# Substitutions in a minibinder against a Myxococcales LEA-2 domain protein

The target is a late embryogenesis abundant protein LEA-2 subgroup domain-containing protein from a Myxococcales bacterium.

Target sequence: MQGFLLQDWTTIRMQFSIQSVIQTEANWLDLQDYQDATAWLELRECTIATGHTSLRFDYETAPTRDESMFRASAASPTFTATPPLLATSPDVQKLVLGNTVPLARWLRWKLIATAVGSSGVSDVTFRIAVAGNRVGGR

Starting 77-residue minibinder: DRLLEILRNAIKAEGLEVAKRSVSISLEGNLEISITDEDGDQYIYYVGKENIEEWENIIREFVKEVVRDRKERRARR

Structure prediction before any mutation:
Amino acid sequence: MQGFLLQDWTTIRMQFSIQSVIQTEANWLDLQDYQDATAWLELRECTIATGHTSLRFDYETAPTRDESMFRASAASPTFTATPPLLATSPDVQKLVLGNTVPLARWLRWKLIATAVGSSGVSDVTFRIAVAGNRVGGR
Amino acid sequence: DRLLEILRNAIKAEGLEVAKRSVSISLEGNLEISITDEDGDQYIYYVGKENIEEWENIIREFVKEVVRDRKERRARR
Repeated sequence: MQGFLLQDWTTIRMQFSIQSVIQTEANWLDLQDYQDATAWLELRECTIATGHTSLRFDYETAPTRDESMFRASAASPTFTATPPLLATSPDVQKLVLGNTVPLARWLRWKLIATAVGSSGVSDVTFRIAVAGNRVGGR
Repeated sequence: DRLLEILRNAIKAEGLEVAKRSVSISLEGNLEISITDEDGDQYIYYVGKENIEEWENIIREFVKEVVRDRKERRARR
């Protein structure tokens, strides 16, 4: 069993010149005792700046905490410059981690903004939960 | 140091209760401002280095935006 928060509710604002944000190292998950995992992205608000044409989350994994070792294991859907504004509820995305790229010990999120225009601030409010299977099925 | 003082003063001026606050500058030279409120909700603003002359004002406006967002979230409940 199971569940952890990779990220509790946070609001991230990015000026148009910012193209990526990596989760603070203190909050990276240690999956040493786990063989696979599923991530649940809850996206409550998503406003995309004119200067960002899209946003997405990469879920990166690495055997060590060294920056050079991280590789994307999975990604959220890409959110475009004109997403529908949902008045009623967050969008929830379930994604199997490690299915095509094996999970290693460490897991983090990375928020990526695609293409840089000339103005604006993107604003994303989200939470990420992870459910994992322990080595040996416990 | 001066940017963190501006953040602390803006938080006090708005009457915002916080668990954590920080200011840092990335290796690329961009500003990161972070507040965790008393409910554990986190707000982070990533500000471009091209706006360095405006960073102090951006910090003050960020705190006002956090207060506004908290009011909006409470009104939705």

The site centres on the target stretch from Trp9 to Gln15, which pairs through backbone hydrogen bonds with the binder's third strand. The binder's second helix lies near target Arg13, Arg44 and Asp123. All structures and outcomes here are model predictions, untested by experiment. Each mutant is made from, and compared with, the best design so far, the incumbent.

## p.Tyr43Leu/p.Phe62Asp

The predicted binding call for p.Tyr43Leu/p.Phe62Asp is a large loss. In the incumbent, strand residue Tyr43 rests on target Thr11, and helix residue Phe62 grazes target Arg13. The mutant cannot be placed reliably, so contacts offer no explanation. Replacing a hydrophobic ring with a charge may disturb the binder's fold.

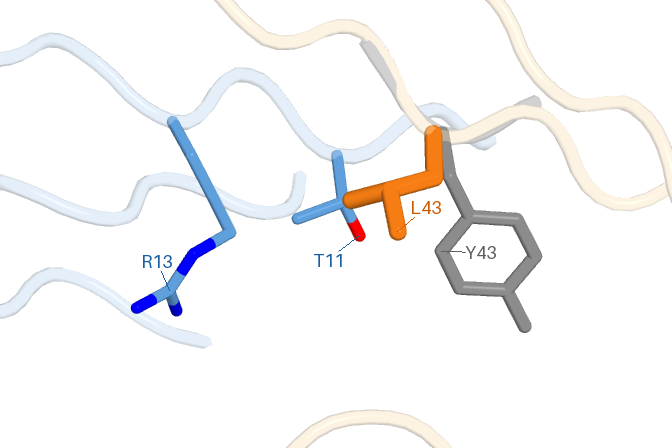
Close-up of p.Tyr43Leu near target Thr11 and Arg13, with the old side chain gray, the new one orange and target residues blue. These views use one predicted model apiece and draw its polar contacts as dashes; a bond that most other predictions lack is treated as absent in the text.

## p.Arg76His

The computed verdict on p.Arg76His is inconsequential. This helix position trades a faint contact with target Arg44 for one with target Thr88, so little appears to be at stake. Binder Gln42 loses hydrogen bonds to target Gln7 and Thr10 without evident cost.

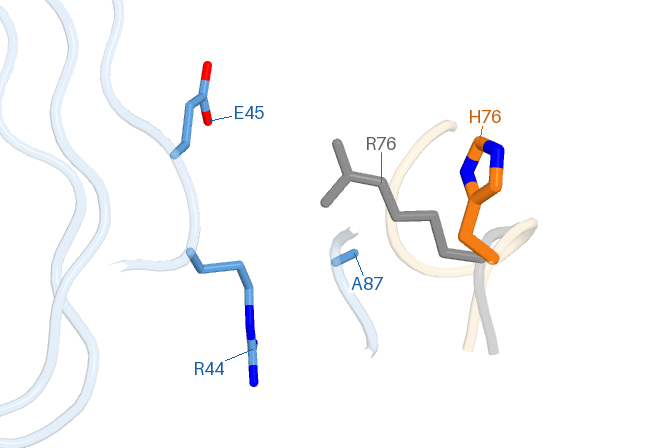
Position 76 in p.Arg76His, with target Arg44, Glu45 and Ala87.

## p.Asp41Trp/p.Gln42Trp

The binder bearing p.Asp41Trp/p.Gln42Trp is predicted to stick far worse than the incumbent. Where Asp41 only brushes target Trp9, Trp41 packs against target Trp9 and Thr125 and hydrogen-bonds to Thr11. Trp42 keeps the backbone pairing but swaps glutamine's bonds to target Gln7 and Thr10 for packing. Adjacent bulky rings may suit this strand poorly, though the contacts do not explain so large a drop.

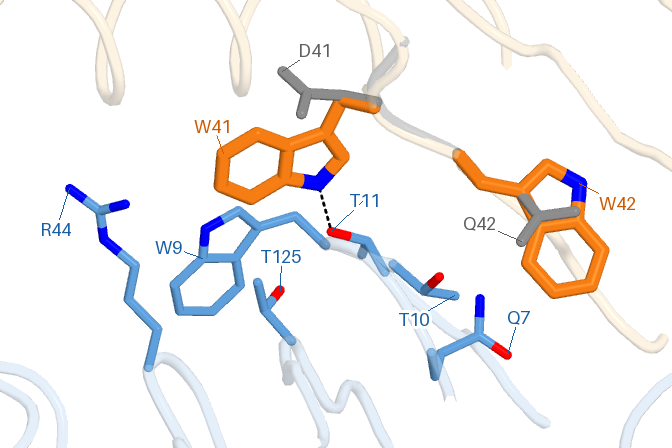
The p.Asp41Trp/p.Gln42Trp pair, with target Gln7, Trp9, Thr10, Thr11, Arg44 and Thr125.

## p.Asn51Glu/p.Arg76Lys

For p.Asn51Glu/p.Arg76Lys, the predicted call is no change. Loop residue 51 goes from hydrogen-bonding with target Gln15 to simply lying against it, while Lys76 forms a salt bridge with target Glu45. The effects may cancel, or both may be small.

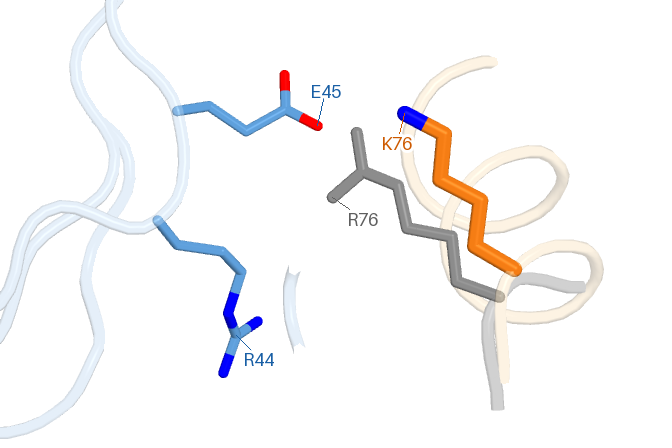
Close-up of p.Arg76Lys with target Arg44 and Glu45.

## p.Tyr45Trp/p.Val47Leu

The modelled verdict on p.Tyr45Trp/p.Val47Leu is strongly detrimental. Strand residue Tyr45 lies across target Arg13, Gln15 and Val121, whereas Trp45 retains only Arg13. Leu47 meets target Gln15 as valine does, and binder Tyr46 loses target Met14. The larger ring may fit poorly, but neither substitution is isolated.

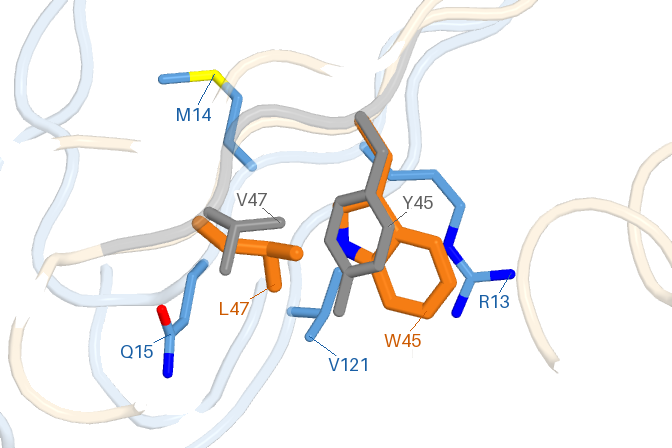
The p.Tyr45Trp/p.Val47Leu pair, with target Arg13, Met14, Gln15 and Val121.

## p.Tyr45Asn/p.Glu65Asp

With p.Tyr45Asn/p.Glu65Asp, the binder is expected to stick worse than the incumbent. Asn45 hydrogen-bonds to target Gln15 but leaves Val121, and binder Gly48 and Asn51 lose their bonds to Gln15. On the helix, the shorter Asp65 gives up glutamate's salt bridge with target Arg13. Both side chains seem to lack reach.

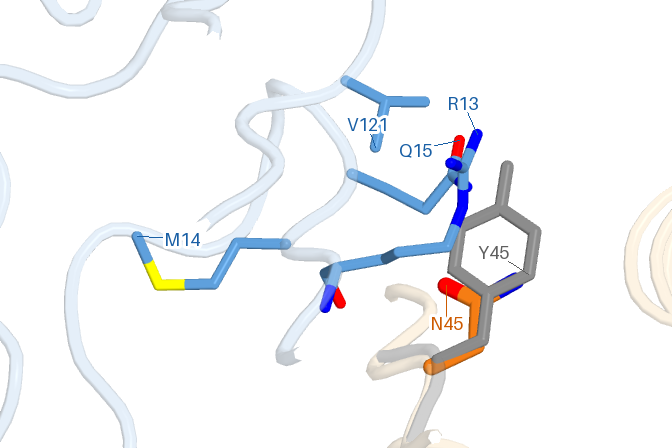
Close-up of p.Tyr45Asn with target Arg13, Met14, Gln15 and Val121.

## p.Tyr46Met/p.Glu50Arg

The computed call for p.Tyr46Met/p.Glu50Arg is a loss. Strand residue Tyr46 covers a hydrophobic patch of target Ile12, Met14, Ile18 and Val21. Met46 preserves the backbone pairing but packs only against Ile18, plausibly because it is narrower. Loop residue 50 moves its hydrogen bond from target Ser17 to Gln15, which loses contact with binder Tyr45, Val47 and Asn51.

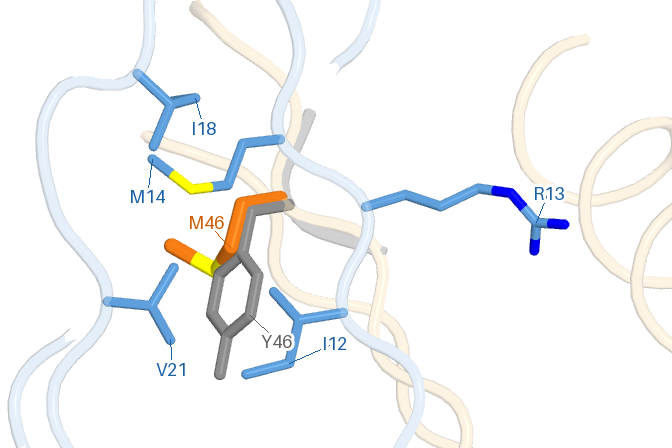
Close-up of p.Tyr46Met with target Ile12, Arg13, Met14, Ile18 and Val21.

## p.Glu65Gln

The p.Glu65Gln variant is predicted to be inconsequential. Glutamine keeps glutamate's length without its charge, and rests against target Arg13 instead of forming a salt bridge. That bridge therefore looks dispensable.

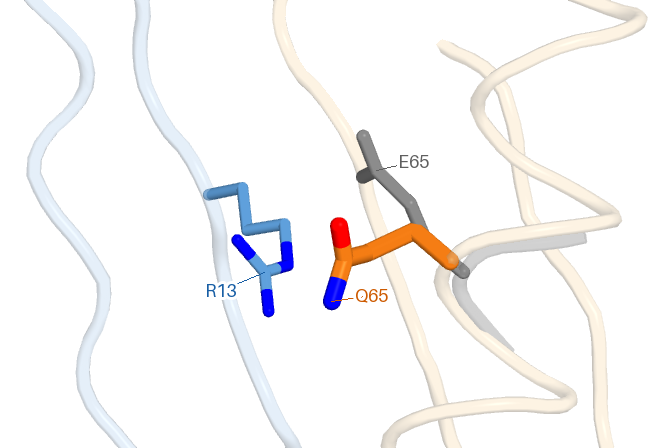
Close-up of p.Glu65Gln with target Arg13.

## p.Val47Arg/p.Glu65Asp

The binder carrying p.Val47Arg/p.Glu65Asp is modelled as sticking far worse than the incumbent. No dependable complex emerges to show what becomes of Val47's packing on target Gln15 or Glu65's bridge to target Arg13. A long, charged arginine may be awkward in valine's place, but Asp65 could share the blame.

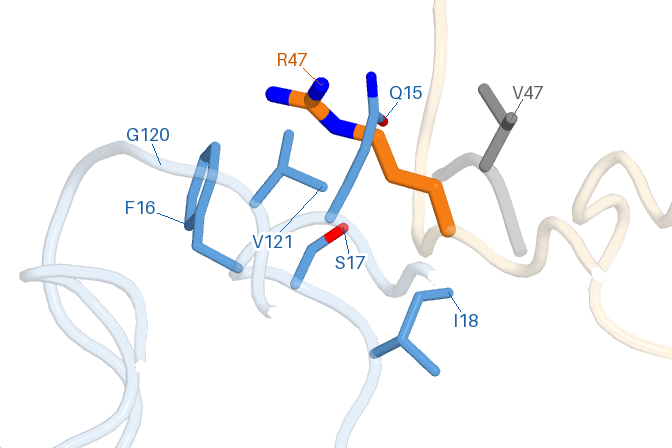
The p.Val47Arg variant laid onto the earlier design's pose, with target Gln15, Phe16, Ser17, Ile18, Gly120 and Val121.

## p.Tyr43Thr

The predicted binding call for p.Tyr43Thr is no change. Threonine, which favors strands, maintains the contact with target Thr11 and adds Arg13, while binder Gln42 loses hydrogen bonds. A ring seems unnecessary here, hinting that Asp62 is the greater problem in the first mutant, although leucine is never tried alone.

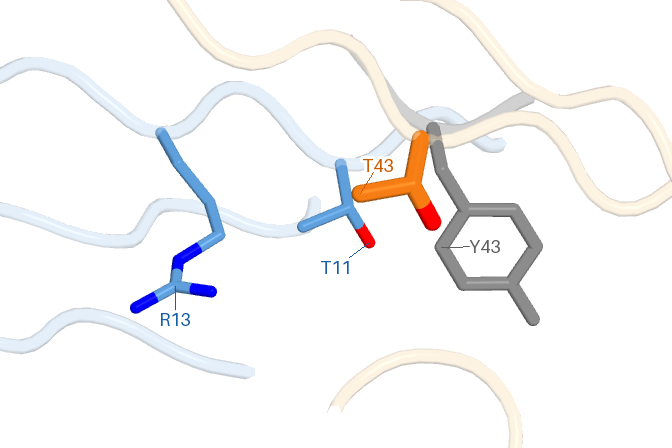
Close-up of p.Tyr43Thr with target Thr11 and Arg13.

## p.Gly48Asn/p.Phe62His

The computed verdict on p.Gly48Asn/p.Phe62His is beneficial, and this mutant becomes the incumbent. Local contacts do not explain why: loop residue 48 keeps its backbone bond to target Gln15, and His62 grazes target Arg13 as phenylalanine does. Elsewhere, binder Leu27 and Glu28 reach target Ile22, Glu28 bonds to target Ser20, and binder Gln42 loses hydrogen bonds.

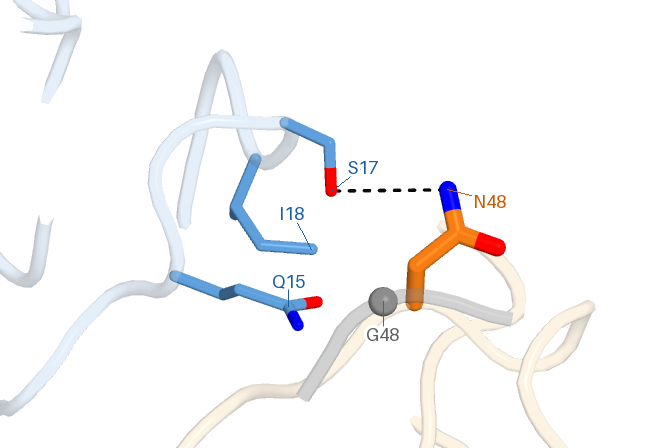
Close-up of p.Gly48Asn with target Gln15, Ser17 and Ile18.

## p.Arg76His on the new incumbent

The binder bearing p.Arg76His is expected to stick about as well as the incumbent. In this background Arg76 forms a salt bridge with target Glu45, while histidine makes no lasting contact. An exposed ion pair near a helix end probably contributes little.

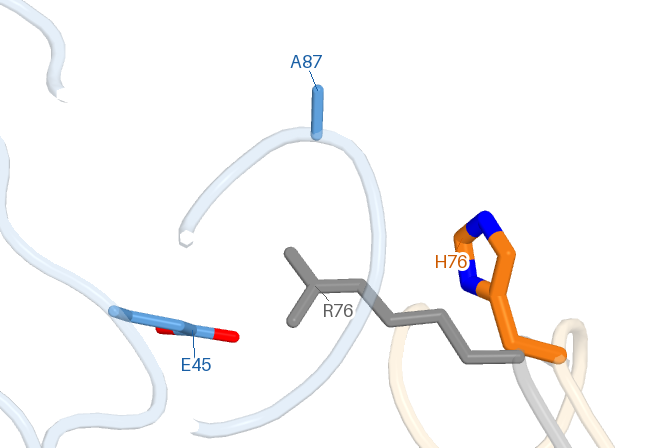
Close-up of p.Arg76His with target Glu45 and Ala87.

## p.Asp41Glu/p.Asn48Gly

The modelled call for p.Asp41Glu/p.Asn48Gly is a gain, making it the incumbent. Asp41 has no persistent target contact, but glutamate, one carbon longer, packs against target Trp9 and forms a salt bridge with Arg44. The restored Gly48 keeps its backbone bond to target Gln15. Binder Glu50 and Asn51 regain bonds to target Ser17 and Gln15, while the Leu27 and Glu28 contacts vanish. Glutamate's reach is a plausible cause, though not isolated.

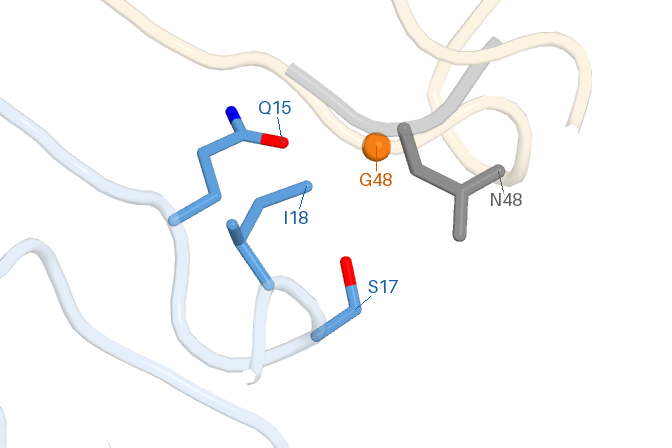
Close-up of p.Asn48Gly with target Gln15, Ser17 and Ile18.

## p.Tyr45Asp/p.Arg73His

The predicted verdict on p.Tyr45Asp/p.Arg73His is detrimental. Asp45 forms a salt bridge with target Arg13 and a hydrogen bond to Gln15 but abandons Val121, and binder Gly48 and Asn51 release Gln15. On the helix, His73 packs against target Arg44, removing a close pairing of positive charges. These additions apparently cannot replace tyrosine's broad coverage.

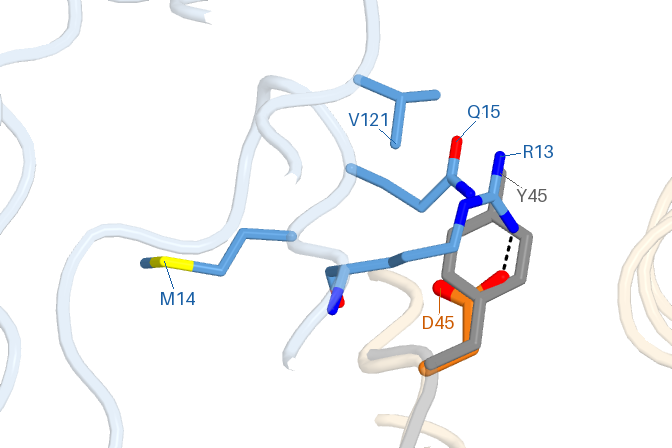
Close-up of p.Tyr45Asp in the double mutant, with target Arg13, Met14, Gln15 and Val121.

## p.Tyr45Asp

The binder with p.Tyr45Asp alone is predicted to stick far worse than the incumbent. Aspartate touches only target Arg13, without a salt bridge, losing Gln15 and Val121. This isolates position 45 and suggests that His73 softens the preceding loss. Since tryptophan and asparagine also miss Val121, tyrosine's particular shape seems to matter.

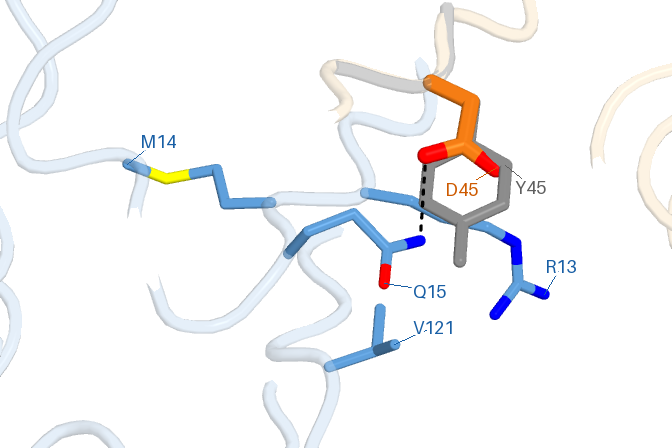
Close-up of p.Tyr45Asp alone, with target Arg13, Met14, Gln15 and Val121.

## p.Asp69Leu

The computed call for p.Asp69Leu is a gain, and the substitution is carried forward. In the incumbent, helix residue Asp69 sits close to the equally negative target Asp123. Leucine only brushes target Thr11 and Asp123, so relief of repulsion is likelier than new packing to explain the benefit. Binder His62 now hydrogen-bonds to target Arg13, and binder Arg73 gains a hydrogen bond to target Thr11 and a salt bridge with Glu45.

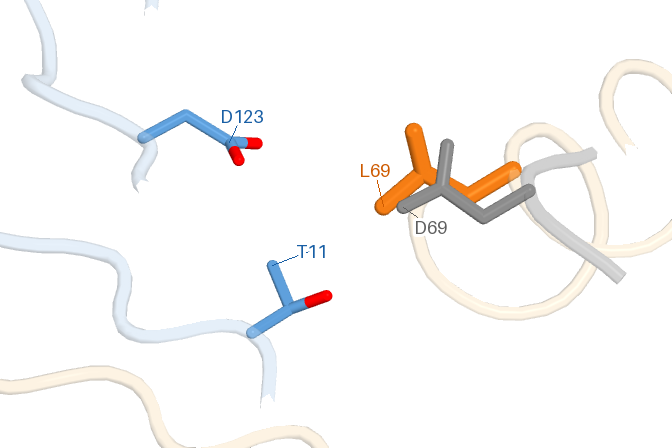
Close-up of p.Asp69Leu with target Thr11 and Asp123.

## The final design

The best design overall carries p.Asp41Glu/p.Phe62His/p.Asp69Leu. It is predicted to bind far better than the start, with a confidently modelled interface.

Final sequence: DRLLEILRNAIKAEGLEVAKRSVSISLEGNLEISITDEDGEQYIYYVGKENIEEWENIIREHVKEVVRLRKERRARR

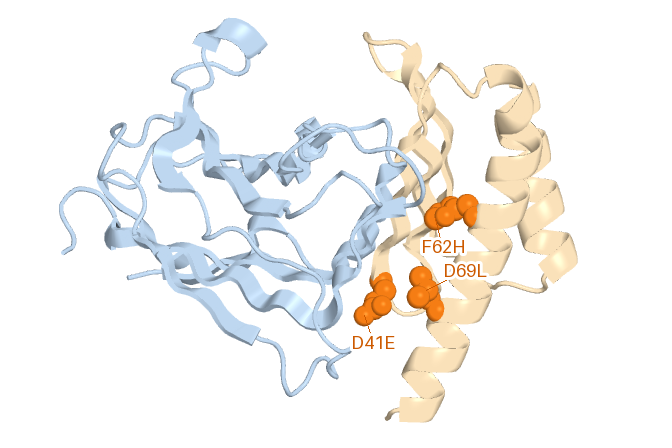
The whole final complex, target pale blue and binder pale orange, with side chains that differ from the start as orange spheres.

## What this target wants from a binder

The predictions favor a binder strand, residues 42 to 46, paired with the target backbone from Trp9 to Gln15. Binder Tyr45 has the clearest support, spanning target Arg13, Gln15 and Val121. Tyr46 suits the hydrophobic patch around target Ile12, Ile18 and Val21, and small Val47 accompanies it, though both are changed only in double mutants.

Around that core, the models favor uncharged leucine at binder position 69, opposite target Asp123. Glutamate at 41, reaching target Trp9 and Arg44, and histidine at 62, beside target Arg13, each arrive with another substitution and are less certain. Binder positions 43, 65 and 76 tolerate threonine, glutamine and histidine, respectively.

The predictions argue against replacing binder Tyr45, crowding positions 41 and 42 with tryptophans, or putting an acid at 69. Aspartate at 62 or 65 and arginine at 47 also warrant caution, as they appear only in mutants predicted to bind worse.